# Side-chain changes in a minibinder for bacterial aminoacyl-tRNA hydrolase

The binder covers a largely nonpolar helical face of bacterial aminoacyl-tRNA hydrolase, together with a neighbouring strand, its adjoining loop and the C-terminal tail. The binder has 69 residues and meets this surface with loops and two helices. All structures and binding outcomes described here are computed, not measured.

Target sequence: MKMYILIRESVPLGFAMLGAAHASMACYLKFKDSPEVTAWLSGPFYKVVCKVGDAEFERAKETPDNVVLTESALGNMEIAIAFKPREEWPRAFKFFRLYR

Starting binder: SDDDDEEFDFSGLDPKTFFELMGAFADWAKKNGFDLASNDPKVQKKMKKAMKKMIKSYKKNGKFTADDS

Modelled complex:
């Protein structure tokens, strides 16, 4: 079971790293009472951090149980989106590029 | 280039610890004069290495440090 965290590709690396951590915490806090997060907490806290284009980012919002993170230092840009851990993902998630 | 670079391994960090890592990373960047908004590839590479060192240091001894000492 994995938490997906998508970073908008235009975000500089320093903000991307802060955003990934912040989005992960926000996602955990939002969904902490769910059976999925409870199961995820009993494992190794798997996270998949991906770099996505603008169109991919906007389409990803259509997947339920997510948190969108804005960064005020970047004009309130939506820099990251994190998803409640789950077993089944839309097929598009399998094709996101890993953040390197 | 980054053909030998590993992806970031944030797995194994609970949510509180991952958030604390970000505080440590931001403090490291401030102390060393790194601009989090920089698009300079050399600056980004140094920040990337520091983050990876902090993760490794935490997994080894429970401390977020990016230096080699």
């Amino acid at each position: 079971m994995k938490m997906y965290i998508l970073i908008r590709e235009s975000v500089p690396l320093g903000f991307a790293m802060l955003g990934a951590a912040h989005a992960s915490m926000a996602c955990y806090l939002k969904f902490k009472d769910s059976p999925e997060v409870t199961a995820w907490l009993s494992g190794p806290f798997y996270k998949v951090v991906c770099k996505v284009g603008d169109a991919e980012f906007e389409r990803a919002k259509e997947t339920p149980d997510n948190v969108v993170l804005t960064e005020s230092a970047l004009g309130n840009m939506e820099i990251a989106i994190a998803f409640k851990p789950r077993e089944e993902w839309p097929r598009a998630f399998k094709f996101f590029r890993l953040y390197r | 280039s980054d053909d030998d670079d590993e992806e970031f391994d944030f797995s194994g960090l609970d949510p509180k610890t991952f958030f604390e890592l970000m505080g440590a990373f931001a403090d490291w960047a401030k102390k060393n004069g790194f601009d989090l908004a920089s698009n300079d590839p050399k600056v980004q590479k140094k920040m990337k290495k520091a983050m990876k060192k902090m993760i490794k240091s935490y997994k080894k001894n429970g401390k977020f440090t990016a230096d080699d000492s």

Every change is made in the binder, and each mutant is built from and compared with the best design so far.

1. F8→I is predicted to be neutral. In the binder's N-terminal loop, F8 lies against target M17, Y99 and R100. Isoleucine keeps only M17, and binder K48 also lets go of target R100. A smaller hydrophobic group apparently suffices, but the starting design stays in place.

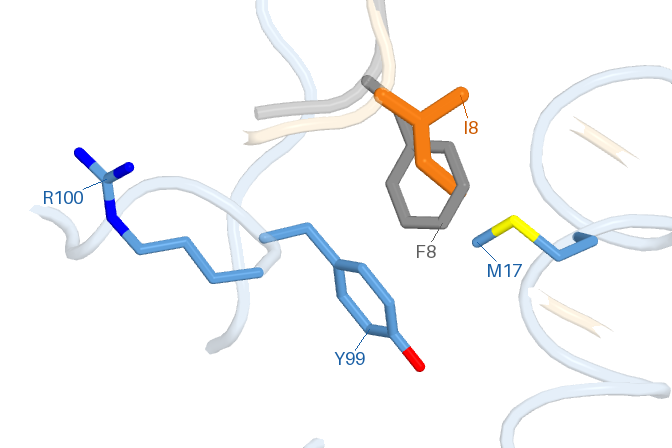
F8→I beside target M17, Y99 and R100, with the old side chain gray, the new one orange and target residues blue. Here and below, any dashes link polar atoms that lie close in one sampled model; the text goes by what most predictions agree on, which may be fewer bonds.

2. E7→D + P15→A gives a poorer predicted binder. The shorter acid at loop position 7 keeps the salt bridge to target R100 but misses target L98. P15, in the first helix, nestles among target M25, Y28, W40 and L41. Alanine retains only W40 of these and gains contact and a backbone hydrogen bond with target F45. Lost nonpolar contact may be the cost, though the changes are not tested separately.

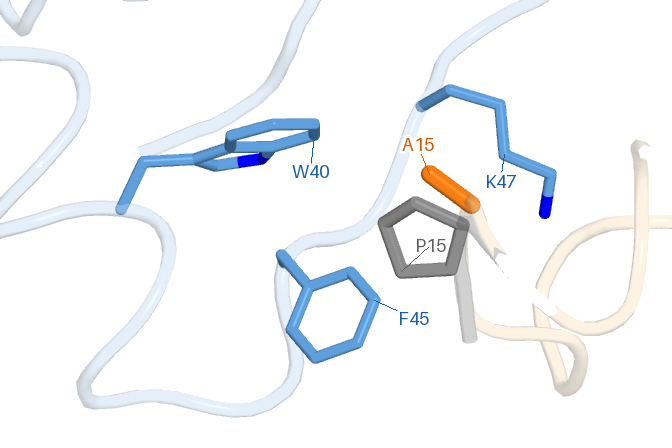
P15→A near target W40, F45 and K47, with the old binder laid onto the new pose.

3. D14→K is predicted to be harmless. Either side chain at this loop position rests against target F45. Reversing the charge makes little difference, which suggests that charge matters little here. D14 is retained.

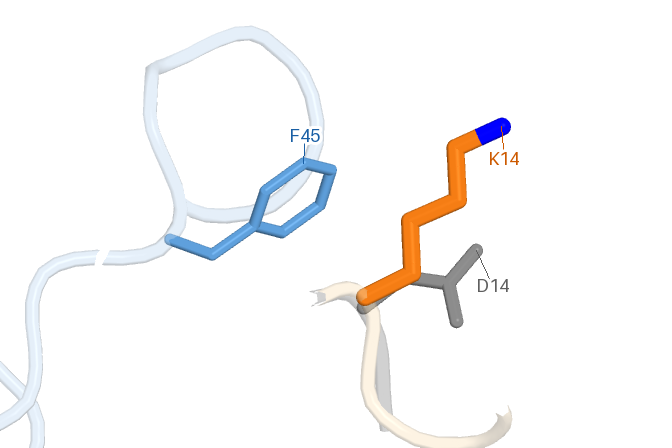
D14→K beside target F45.

4. For E7→R + F8→Y, the predicted effect is negative. Tyrosine preserves the contacts of F8 with target M17, Y99 and R100. Arginine forfeits the salt bridge to target R100 and only grazes target L98. Repulsion between the arginines is plausible, although the added hydroxyl could also contribute.

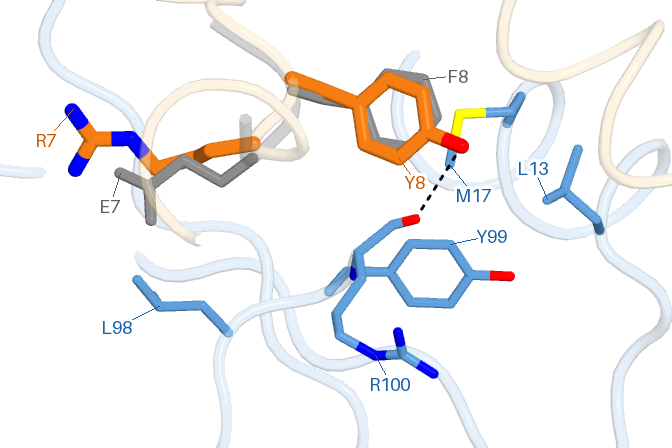
E7→R + F8→Y with target L13, M17, L98, Y99 and R100.

5. L13→M + F18→V is predicted to be neutral. Binder loop residue 13 hydrogen-bonds to target K47 through its backbone, which methionine does equally. In the first helix, F18 touches target A20, A21, S24 and K47, whereas valine reaches only A21. Binder F10 picks up target A20 and K47, perhaps compensating. Neither change is kept.

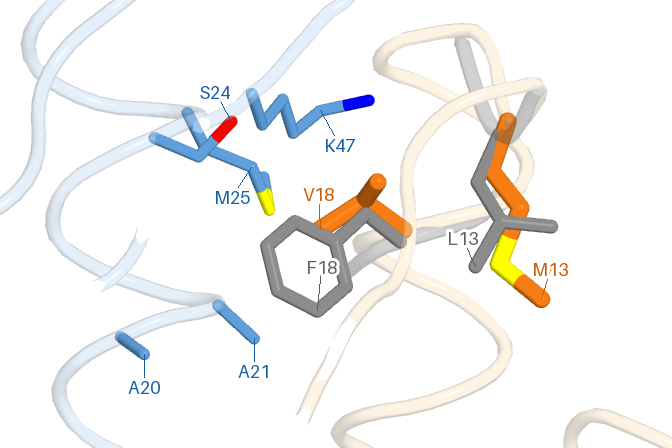
L13→M + F18→V with target A20, A21, S24, M25 and K47.

6. F18→L + L36→V is predicted to be deleterious. Leucine 18 keeps target A21 and K47 but gives up A20 and S24. At loop position 36, valine still meets target G14 and L18, without the backbone hydrogen bond to G14. The salt bridge from binder E7 to target R100 also disappears. Since mutant 5 tolerates a smaller residue at 18, suspicion leans toward position 36.

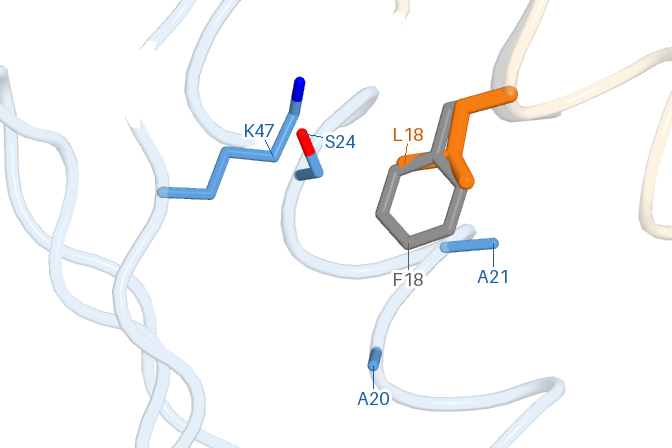
F18→L near target A20, A21, S24 and K47.

7. With S11→E + P15→A, predicted binding weakens. Loop residue S11 touches target Y46 and hydrogen-bonds to the backbone of target K47; glutamate abandons both for target L98. Alanine 15 again loses target M25, Y28 and L41. Both mutants containing it fare worse, which suggests that the proline is useful without proving it.

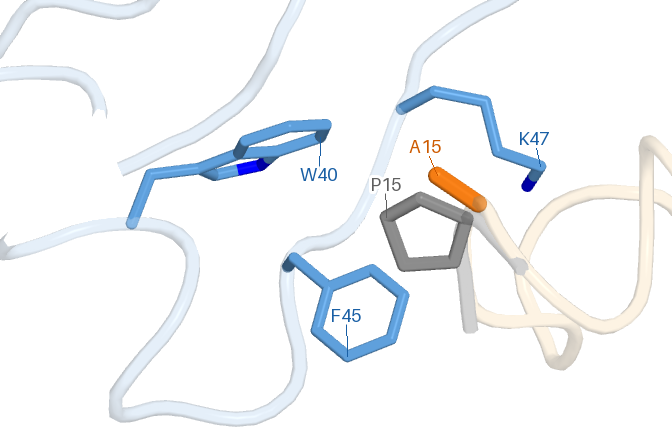
P15→A near target W40, F45 and K47, with the old binder superposed on the new pose.

8. D5→E has no appreciable predicted effect. Both acids, at the fringe of the interface in the N-terminal loop, merely brush target R100, so the extra methylene has little to act on. D5 stays.

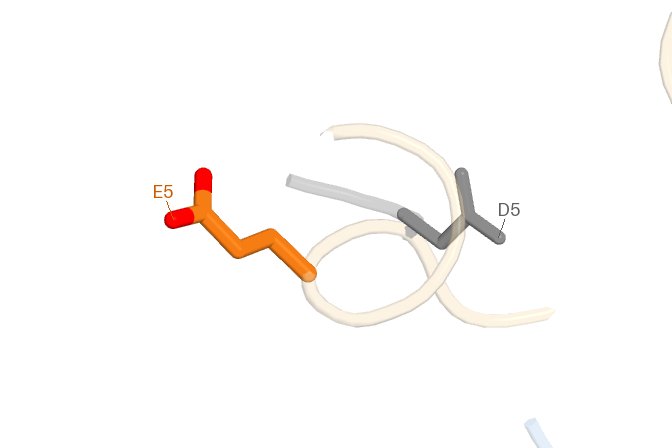
D5→E, with no target residue close enough to be drawn.

9. F8→Q is predicted to be harmful. Glutamine touches target V49 and hydrogen-bonds to the backbones of target V49 and Y99, but leaves target M17. Binder G12 also loses its backbone bond to target P44. Given that isoleucine is tolerated, the likely lesson is that new hydrogen bonds do not repay the loss of hydrophobic contact here.

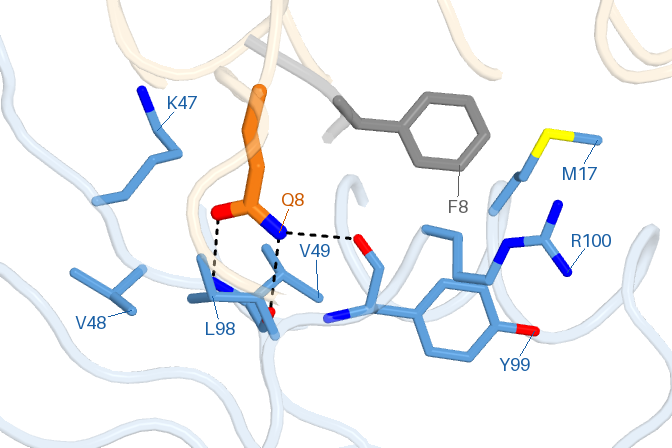
F8→Q among target M17, K47, V48, V49, L98, Y99 and R100.

10. L36→E is predicted to be strongly deleterious. Leucine covers target G14 and L18, whereas the mutant cannot be placed reliably on the target at all. Burying a carboxylate against this nonpolar patch would strip away its water without supplying a partner charge, a probable reason for the result.

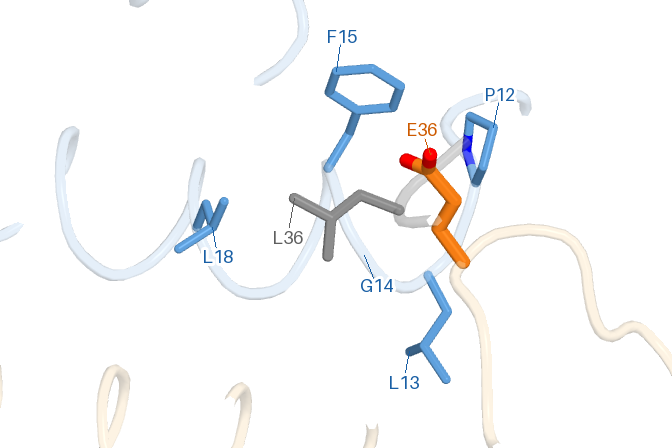
L36→E near target P12, L13, G14, F15 and L18.

11. K48→D makes a poorer predicted binder. From the second helix, lysine touches target L13 and R100 and hydrogen-bonds to the backbone of R100. Aspartate keeps only L13. Mutant 1 loses the same R100 contacts harmlessly, so the short, negative side chain may itself be unsuitable.

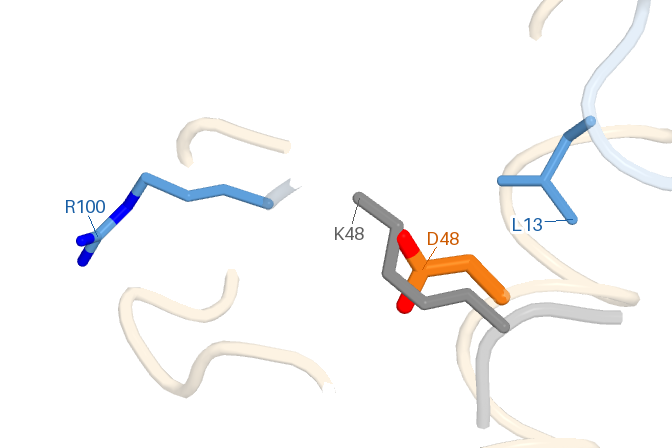
K48→D beside target L13 and R100.

12. Q44→E + M51→F is predicted to be beneficial. Both positions lie in the second helix. Glutamate keeps the contact with target L13 and adds a hydrogen bond to its backbone. Phenylalanine, like methionine, rests on target M17, perhaps covering it more fully, and binder F10 gains target K47. The credit cannot be divided, and both changes enter the best design so far.

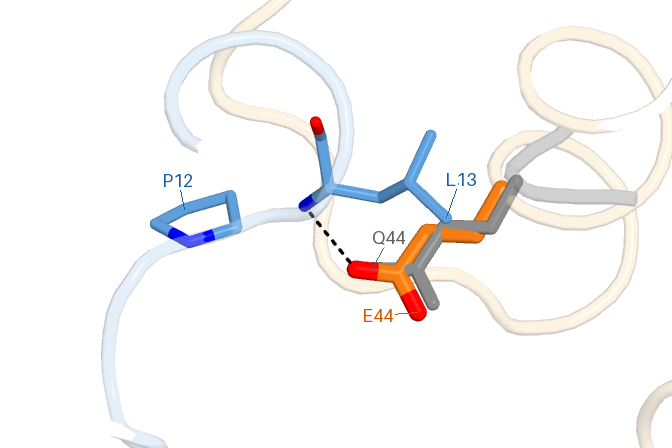
Q44→E beside target P12 and L13.

13. The predicted effect of E44→W + M47→Y is strongly negative. In the second helix, E44 engages target L13 and binder M47 lies against target G14. With aromatic rings at both positions, no trustworthy bound arrangement emerges. They may crowd the close approach to the target helix, though either could be responsible.

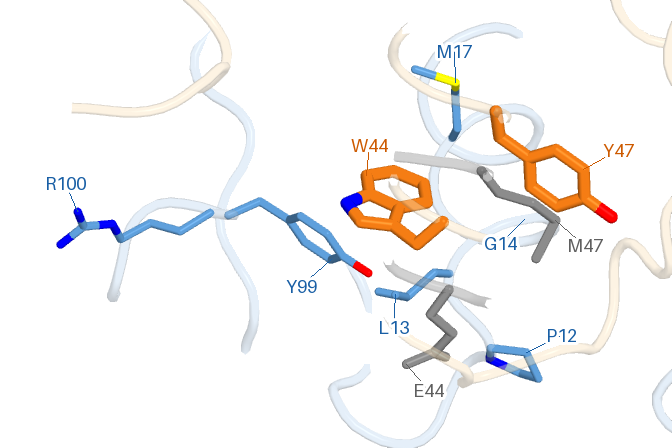
E44→W + M47→Y with target P12, L13, G14, M17, Y99 and R100.

14. F18→L + L36→F is a much poorer predicted binder. Leucine 18 again loses target A20 and S24. Phenylalanine 36 meets target G14, F15 and L18, just as leucine now does, while neighbouring binder A37 loses target F15. A ring may fit badly here, but these modest contact differences do not explain so large a drop.

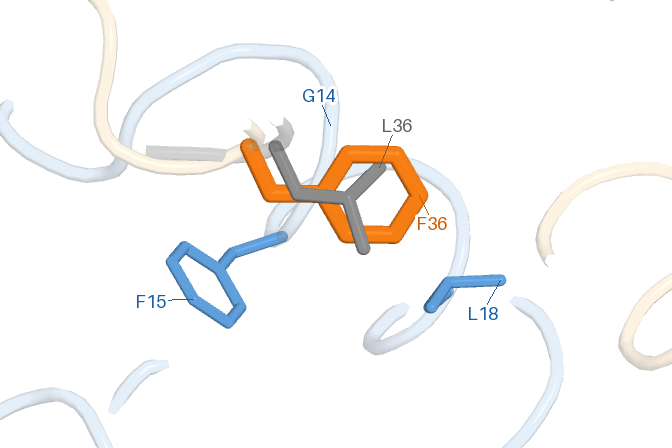
L36→F against target G14, F15 and L18.

15. F18→D is predicted to be helpful. Aspartate keeps target A21 and S24, adds a hydrogen bond to S24 and forms a salt bridge with target K47. The ring had been lying beside polar groups that an acid can pair with, which probably explains the gain. Binder F8 also acquires a backbone hydrogen bond with target Y99. D18 joins the best design so far.

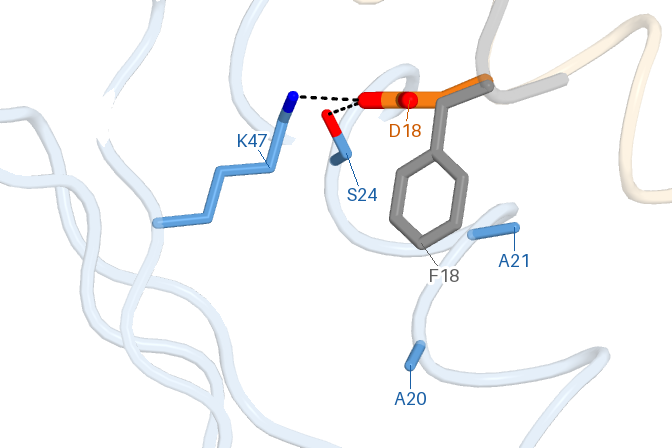
F18→D with target A20, A21, S24 and K47.

16. L13→V + L36→W is predicted to be harmful. Valine preserves the backbone bond to target K47, and tryptophan still meets target G14, F15 and L18. Elsewhere, binder D18 loses its salt bridge, and binder P15 and F19 lose target M25 and H22, respectively. The bulky indole may displace the first helix, although the valine cannot be excluded.

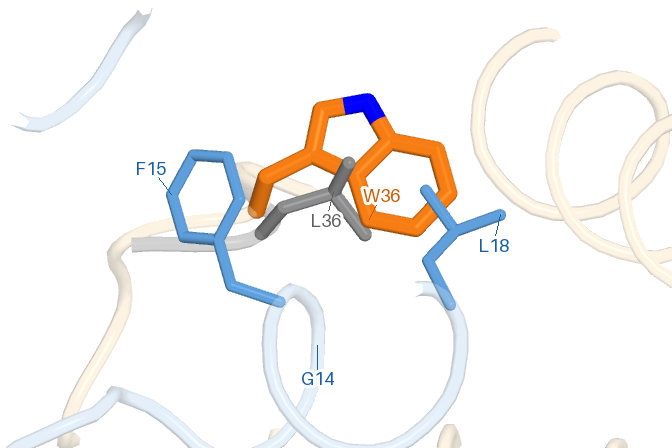
L36→W against target G14, F15 and L18.

17. For E7→P, the predicted effect is positive. By this stage, E7 touches only target L98 and no longer forms its salt bridge. Proline contacts both target L98 and R100, and its ring may also steady the loop. The change is carried forward.

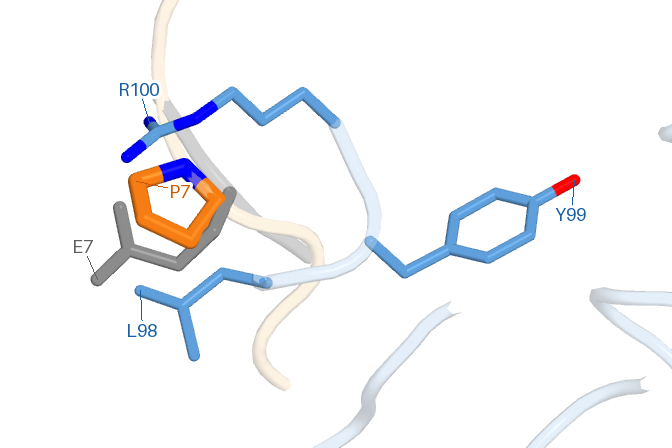
E7→P beside target L98, Y99 and R100.

18. F8→L + M47→L yields a better predicted binder. Leucine 8 retains target M17, V49 and Y99, including the backbone bond with Y99. Leucine 47 only skims target L13 and G14, where methionine lay against G14. The contacts offer no clear reason for the gain, and neither change is isolated. Both are kept.

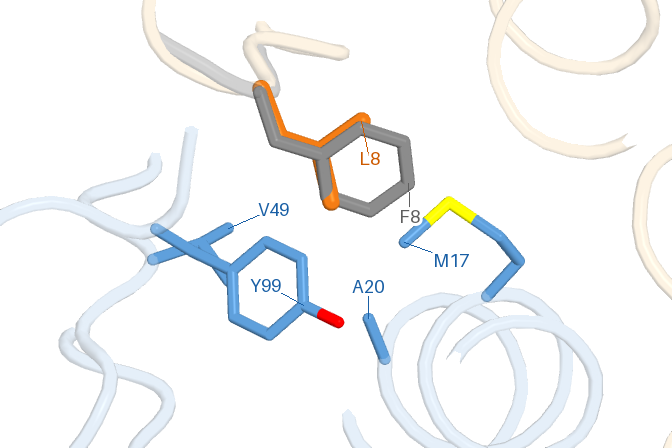
F8→L among target M17, A20, V49 and Y99.

Mutant 18 is the best design overall, carrying E7→P + F8→L + F18→D + Q44→E + M47→L + M51→F. It is predicted to bind far better than the starting design, and its interface is modelled with confidence.

Final binder: SDDDDEPLDFSGLDPKTDFELMGAFADWAKKNGFDLASNDPKVEKKLKKAFKKMIKSYKKNGKFTADDS

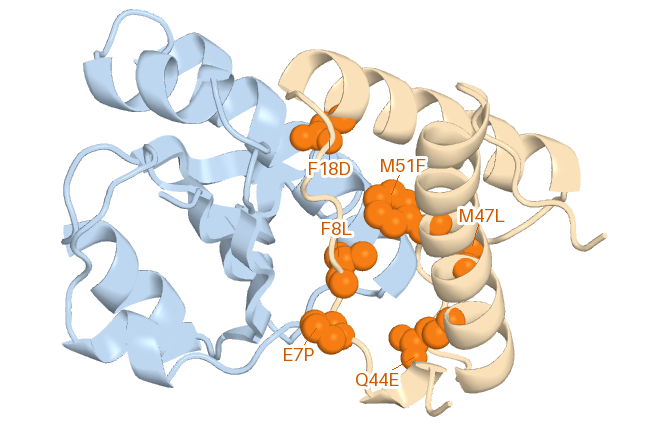
The final complex, with the target pale blue, the binder pale orange and side chains that differ from the start as orange spheres.

For this target, the predictions favor hydrophobic cover of the helical face, with polar groups placed where they have partners. Binder positions 8 and 51 suit nonpolar side chains against target M17, and leucine is the best residue tried at 36, over target G14, F15 and L18. Position 18 favors aspartate, paired with target S24 and K47, and position 7 favors proline beside the target's tail.

The favored design also keeps P15 against target M25, Y28 and W40, E44 by target L13, and K48 by target R100. Its residues 10 to 13 hydrogen-bond to target P44 and K47, mostly through the backbone.

The predictions argue against an acid at binder positions 36 or 48 and glutamine at 8. On the less certain evidence of paired changes, they also disfavor alanine at 15, aromatic rings at 36, and rings at 44 and 47 together.